The target is the allosteric (dimerisation) domain-containing protein of 2-isopropylmalate synthase LeuA from Corynebacterium.

Target sequence: MQTQQYITTTDPFYERFGLPLPTGLKEQASGISWATFTDTFAPIADLRVRINSTTQLRGTLNEYNITLLQRGQQREEHTIVGAGAALACTQLLAERGRRIEILQFHQRKIFESTATFILAGNDVHSRWAMGFGGTPEQSIAAALSTAGELLYGRRS

Starting minibinder sequence: MSEDDEVSEGQKRFGRELLEKLENILDQGVDSDEIIVTVAGLQMDYTVEEAREMIEKLRRRLERLER

Predicted complex (target, then binder):
Amino acid sequence: MQTQQYITTTDPFYERFGLPLPTGLKEQASGISWATFTDTFAPIADLRVRINSTTQLRGTLNEYNITLLQRGQQREEHTIVGAGAALACTQLLAERGRRIEILQFHQRKIFESTATFILAGNDVHSRWAMGFGGTPEQSIAAALSTAGELLYGRRS
Amino acid sequence: MSEDDEVSEGQKRFGRELLEKLENILDQGVDSDEIIVTVAGLQMDYTVEEAREMIEKLRRRLERLER
């Protein structure tokens, strides 16, 4: 009888940072290595959005300047008016064929950086995605870029 | 309670590696406004100005924690 398949309740994010994962992600991440965790939930996306600046307009609206980066293409600069960074990023990704529904949203401050965790869905699948950035908005853009890769990339 | 009291050793290692990588990139000189770093398998994007701001934040906090 093989016994090598013991699954621990500890996850690599807690082991590294002392901070909790969202419950659903913790269940998927228990007992795996840090390298497997990052490869599974934070793979590098071939189509990325990056928020360069945010200017408050009126009420809850902001003007977002976003760079769209894709392997093998010239970068594009976009201006999007919206109520939040996540919506601005999903709008741009959707225009490139990567429609993302945000099913859950979580953030953790990690020293001077931010990790954003998104349970991202489309009509077919849902996937947990993690992104890091120096600001909350940058981590959101990173997480959504990764979500798009997980839902629509060649490995989907 | 101070945020410093909640910082794990793993978070400090992450911060030190990020600081070293950003400093090295800026010291070598950049020919674009885009800086991409990978720390512990996690990719992060910075402009030059954001990288400078992050370097200052990291230096200040690490000096406080390791004094």
């Amino acid at each position: 009888m093989q016994t090598q398949q013991y699954i621990t309740t500890t996850d690599p994010f807690y082991e590294r940072f002392g901070l909790p994962l969202p419950t659903g992600l913790k269940e998927q991440a228990s007992g795996i290595s840090w390298a497997t965790f990052t490869d599974t939930f934070a793979p590098i996306a071939d189509l990325r959005v990056r928020i360069n600046s945010t200017t408050q307009l009126r009420g809850t609206l902001n003007e977002y300047n976003i760079t769209l980066l894709q392997r093998g293409q010239q970068r594009e600069e976009h201006t999007i008016v919206g109520a939040g960074a996540a919506l601005a990023c999903t709008q741009l990704l959707a225009e490139r064929g990567r429609r993302i529904e945000i099913l859950q949203f979580h953030q953790r401050k990690i020293f001077e950086s931010t990790a954003t965790f998104i349970l991202a869905g489309n009509d077919v699948h849902s996937r947990w995605a993690m992104g890091f950035g120096g600001t909350p908005e940058q981590s959101i853009a990173a997480a959504l870029s990764t979500a798009g890769e997980l839902l629509y990339g060649r490995r989907s | 309670m101070s945020e410093d009291d909640e910082v794990s050793e793993g978070q400090k290692r992450f911060g030190r590696e990020l600081l070293e990588k950003l400093e090295n990139i800026l010291d070598q000189g950049v020919d674009s406004d885009e800086i991409i770093v990978t720390v512990a398998g996690l990719q992060m994007d910075y402009t030059v100005e954001e990288a400078r701001e992050m370097i200052e934040k990291l230096r200040r906090r690490l000096e406080r924690l390791e004094r």

All structures and binding effects here are computed predictions, and none has been measured in an experiment.

In the binder's second helix, M54 rests against the target's E112 and G134. Does M54I reduce the binder's affinity for the target?

Prediction: Yes, it reduces it, so M54 stays. Isoleucine only grazes those residues. It branches close to the backbone, which may suit this helical site less well than a flexible side chain.

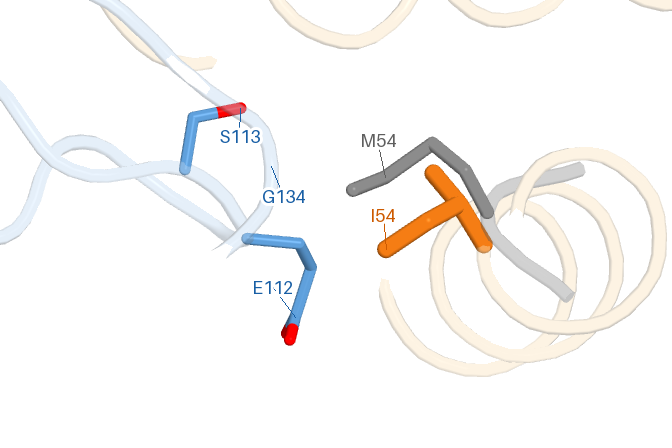
M54I beside the target's E112, S113 and G134, with the old side chain gray, the new one orange and target residues blue. Throughout, dashed lines are the polar contacts of just the one model drawn; the text follows the consensus of the predictions, so the two can differ.

Q11, in the binder's first helix, hydrogen-bonds to the backbone of the target's F17 and F111 and lies against F17 and I110. If Q11W were made, would binding suffer?

Prediction: Yes, badly, and the swap is dropped. Tryptophan touches the target's F17, I110 and F132 but gives up the hydrogen bonds, and the binder's R61 no longer nestles against target E112. The site probably needs a slimmer, polar side chain.

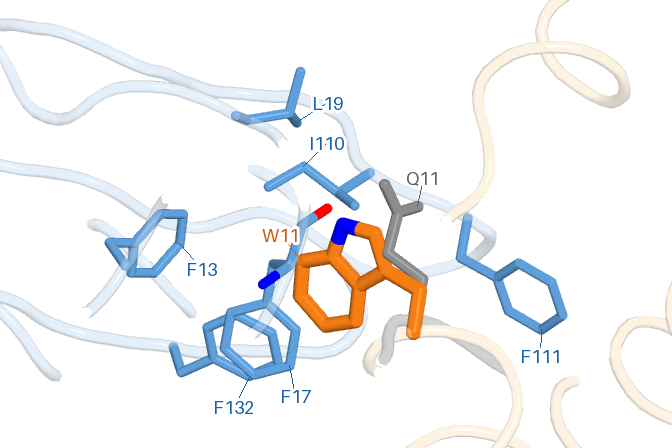
Q11W among the target's F17, I110, F111 and F132.

The binder's L62, in the second helix, leans on the target's F111. Which way does affinity move with L62I?

Prediction: It stays about where it is, and L62 remains. Isoleucine meets the same ring, so either hydrophobic shape seems adequate.

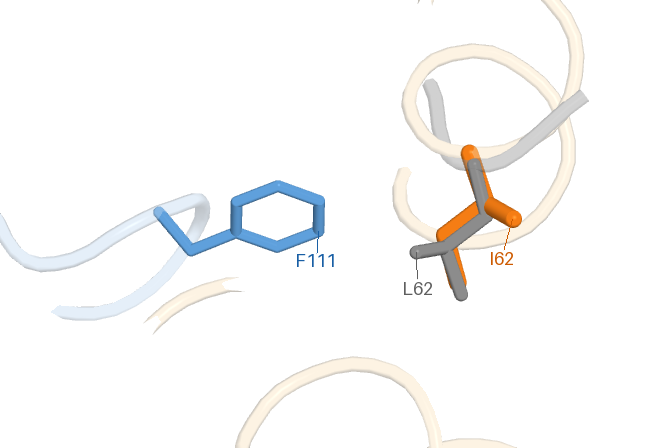
L62I next to the target's F111.

I36, in the binder's first strand, only brushes the target's R48. Is the I36T mutant a stronger binder than the best design so far, or a weaker one?

Prediction: Neither; it binds about equally and is set aside. Threonine is just as peripheral. The binder's E34 loses its salt bridge to R48, apparently at little cost.

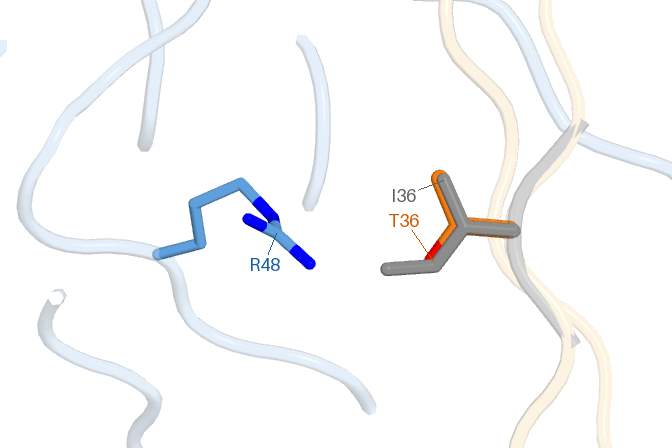
I36T near the target's R48.

D45, in the binder's second strand, forms a salt bridge with the target's R48 and lies against its R50. Is D45S expected to enhance or reduce affinity?

Prediction: It is expected to enhance it, and this mutant becomes the best design so far. S45 gives up the salt bridge but hydrogen-bonds to target R50 through both backbone and side chain, while the binder's D33 gains a salt bridge with target R75. A small hydroxyl side chain may let the strand settle more snugly.

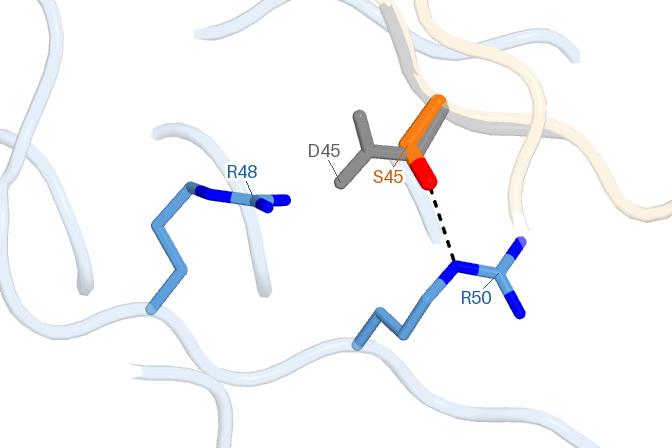
D45S with the target's R48 and R50.

With S45 in place, the binder's Q11 still bonds to the backbone of target F17 and F111. Does Q11E reduce affinity?

Prediction: No, it leaves it much as it is, and Q11 stays. Glutamate loses the bond to F17 but still touches that residue and bonds to F111. Its similar size and polarity probably explain the tolerance.

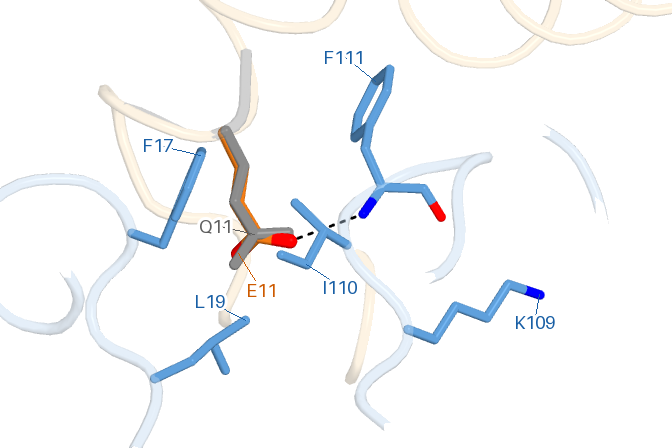
Q11E near the target's F17, I110 and F111.

In the binder's second helix, R61 bonds to the backbone of target F111, forms a salt bridge with E112 and lies along both, while L62 touches F111. Would binding suffer if R61W and L62F were made together?

Prediction: Yes, it would, and neither is kept. Both new rings meet F111, but the arginine's polar links vanish and the binder's L65 loses contact with F111. Losing those links is a plausible cause, though this mutant cannot separate the swaps.

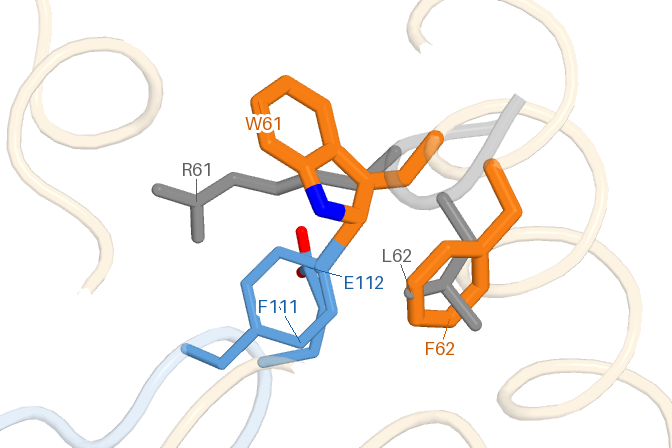
R61W and L62F beside the target's F111 and E112.

The binder's S8, in a loop, bonds to the backbone of target F17. Its E50, in the second helix, forms a salt bridge with target R50 and a hydrogen bond with Q138. Which way does affinity move with S8R plus E50S?

Prediction: Sharply downward, so both are discarded. R8 finds no lasting partner, S50 only skims Q138, and the binder's S45 loses its bonds to target R50. The binder's V7 also shifts from target F111 to G18, and its D33 comes near the like-charged target E77. The lost polar contacts likely matter, but neither swap can be singled out.

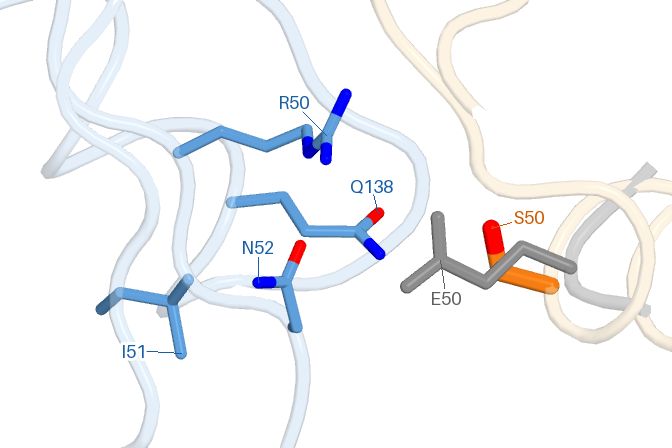
E50S with the target's R50, N52 and Q138.

L42, in the binder's second strand, sits against the target's W34, T38 and F132, while the binder's loop residue T47 just grazes target R50. Is the mutant with L42V and T47S a stronger binder or a weaker one?

Prediction: A stronger one, and it becomes the best design so far, carrying S45 along. V42 trades target W34 for A42 while keeping T38 and F132, and S47 remains marginal. The binder's F14 now reaches target S113 and its M44 reaches G133, although S45 loses its backbone bond to R50. The smaller, strand-friendly valine may allow closer seating, but the credit belongs to the pair.

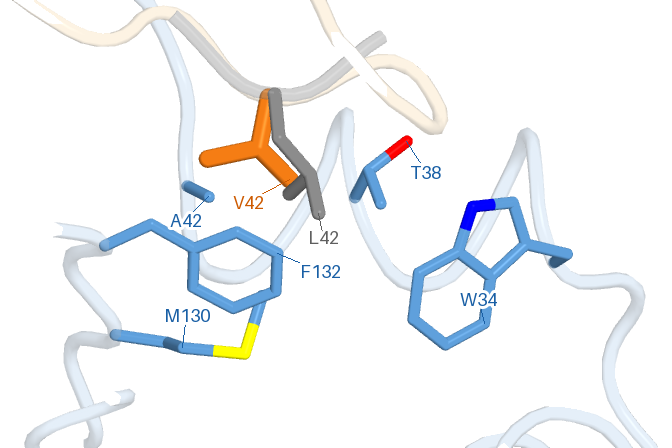
L42V among the target's W34, T38, A42 and F132.

The binder's L58, in the second helix, fits against target F111 and E112. Is L58F expected to enhance or reduce affinity?

Prediction: It is expected to reduce it greatly, so L58 stays. Phenylalanine touches the same residues, but the binder's F14 loses target S113 and its V42 loses target A42. The larger ring may wedge the surfaces apart.

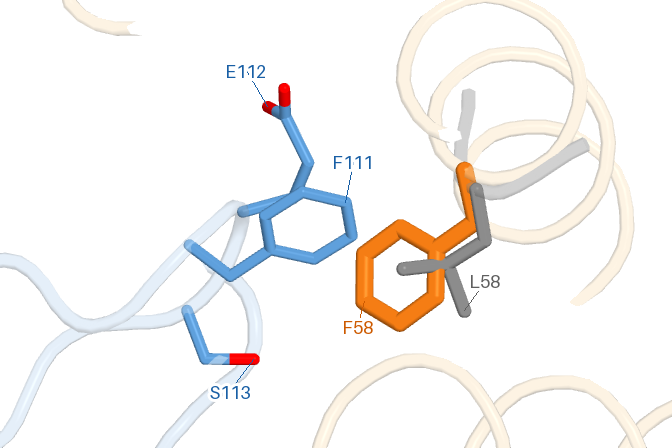
L58F against the target's F111, E112 and S113.

The binder's M54 still contacts target E112 and G134, and its L62 contacts F111. Do M54E and L62F together reduce affinity?

Prediction: No, it is essentially unchanged, and neither is adopted. E54 only skims target E112, S113 and G134, F62 lies on F111, and the binder's R61 loses its bond to the F111 backbone. This tolerance of F62 hints that R61W was the costly swap earlier.

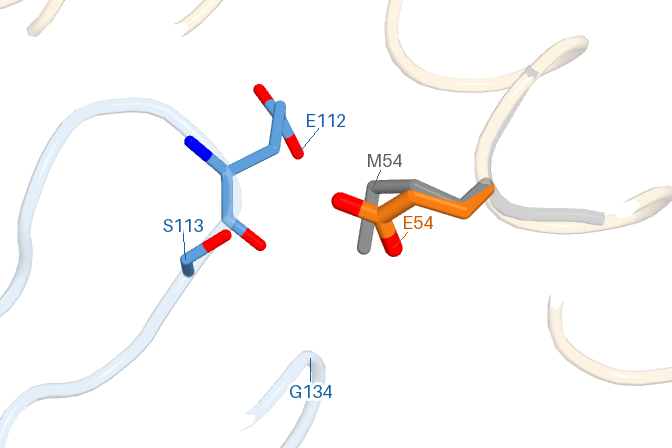
M54E near the target's E112, S113 and G134.

If M54E alone were made, replacing the methionine that meets target E112 and G134, would binding suffer?

Prediction: No, it would hold steady, and M54 remains. Glutamate again makes only glancing contact, and the binder's Q11 slips away from target I110. Since isoleucine also loosens contact here, its predicted penalty probably owes more to its branched shape than to lost contact.

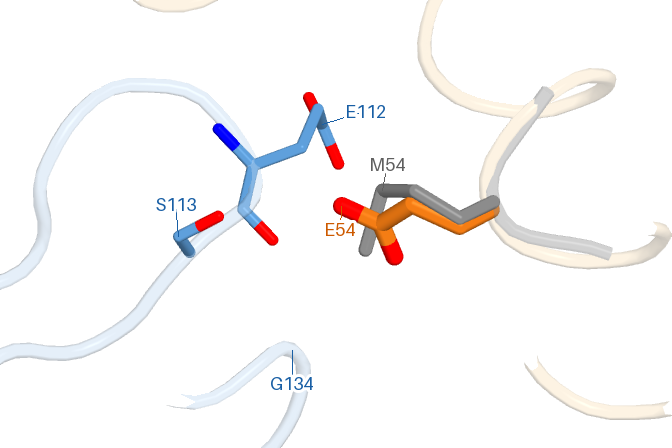
M54E on its own, with the target's E112, S113 and G134.

The binder's Q11 touches target F17 and I110 and bonds to the F17 and F111 backbone, while its K57, in the second helix, hardly reaches E112. Which way does affinity move with Q11E plus K57R?

Prediction: It stays put, and the pair is not kept. R57 forms a salt bridge with E112, while E11 loses I110 and the bond to F17. The effects could cancel, or both could be small.

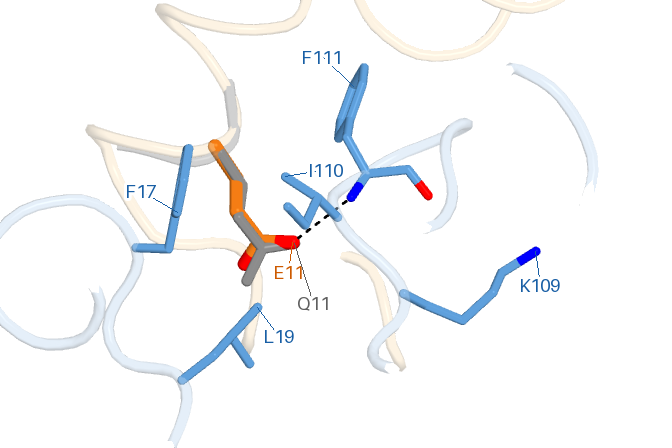
Q11E with the target's F17, I110 and F111.

K57R alone replaces the binder's lysine at the fringe of target E112. Is this mutant a stronger binder or a weaker one?

Prediction: Neither; it binds equivalently, so K57 stays. Arginine adds a salt bridge with E112 and hydrogen bonds to the backbone of target E112 and G134. These contacts do not explain the flat result.

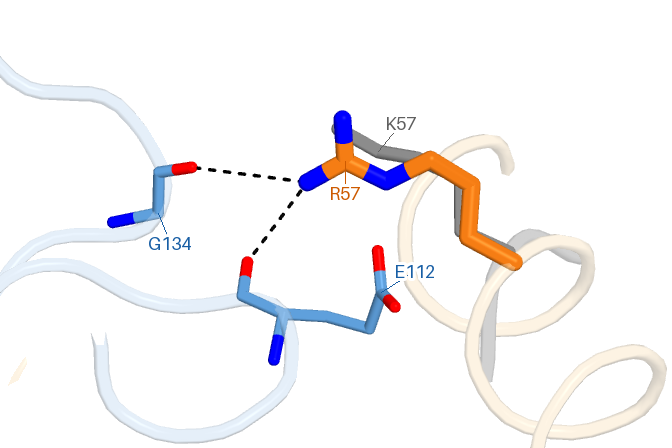
K57R beside the target's E112 and G134.

The binder's loop residue D33 forms a salt bridge with target R75. Is D33P expected to enhance or reduce affinity?

Prediction: It is expected to do neither, and D33 is retained. Proline rests against R75 without any charge pairing, which suggests that the salt bridge is dispensable.

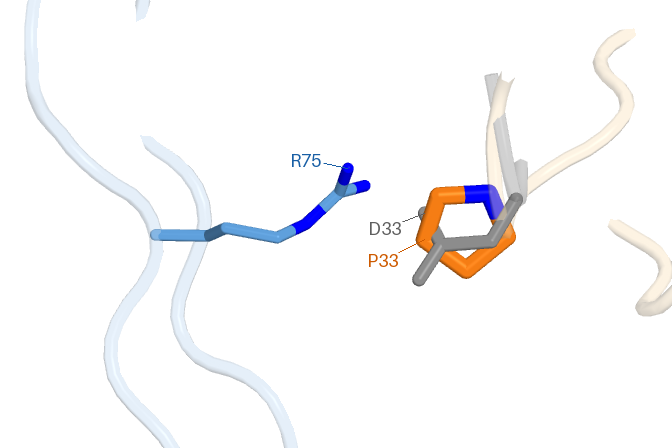
D33P next to the target's R75.

In the best design so far, the binder's Q11 keeps its contacts with target F17, I110 and F111. Does Q11E by itself reduce affinity in this setting?

Prediction: No, it leaves it about the same, and Q11 remains. Glutamate still touches F17 and bonds to the F111 backbone, so the lost F17 bond and I110 contact appear to matter little.

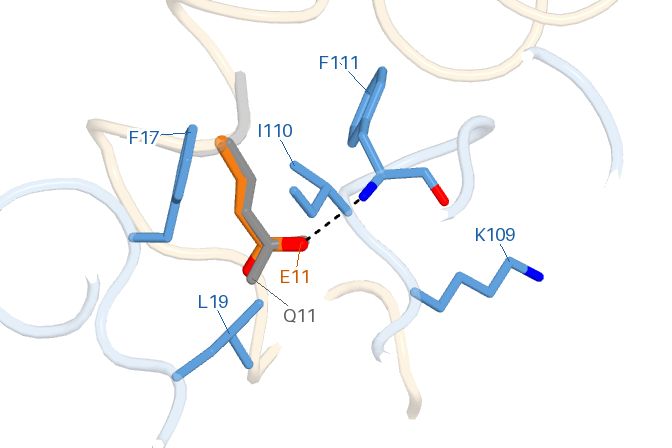
Q11E on its own, among the target's F17, I110 and F111.

The best design overall carries L42V, D45S and T47S. It is predicted to bind better than the starting design, with a confidently modelled interface.

Final sequence: MSEDDEVSEGQKRFGRELLEKLENILDQGVDSDEIIVTVAGVQMSYSVEEAREMIEKLRRRLERLER

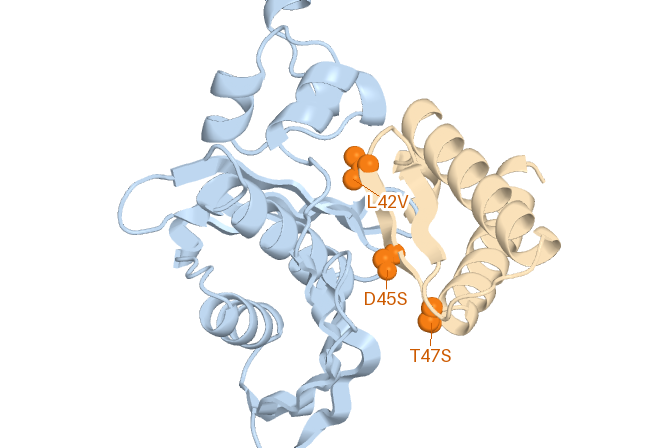
The final complex, with the target pale blue, the binder pale orange and the side chains that differ from the start as orange spheres.

The predictions favor a binder that covers the target's aromatic residues with closely fitting hydrophobic side chains. Binder F14, V42 and M44 gather around target F132, with F14 also on F17, while binder V7, L58, L62 and L65 surround target F111. Position 58 favors leucine over a bulky ring, whereas 62 also accepts isoleucine or phenylalanine. Along the second strand, smaller residues are favored: serine at 45, facing target R50, and valine at 42 together with serine at 47.

Among the binder's polar positions, 11 needs a slim side chain, glutamine or glutamate, that can reach the target's F111 backbone. S8, E50 and R61 look worth preserving, although each was changed only as part of a pair. The models disfavor tryptophan at 11, phenylalanine at 58 and isoleucine at 54, and they show no clear gain from adding a salt bridge at 57 or loss from removing the one at 33.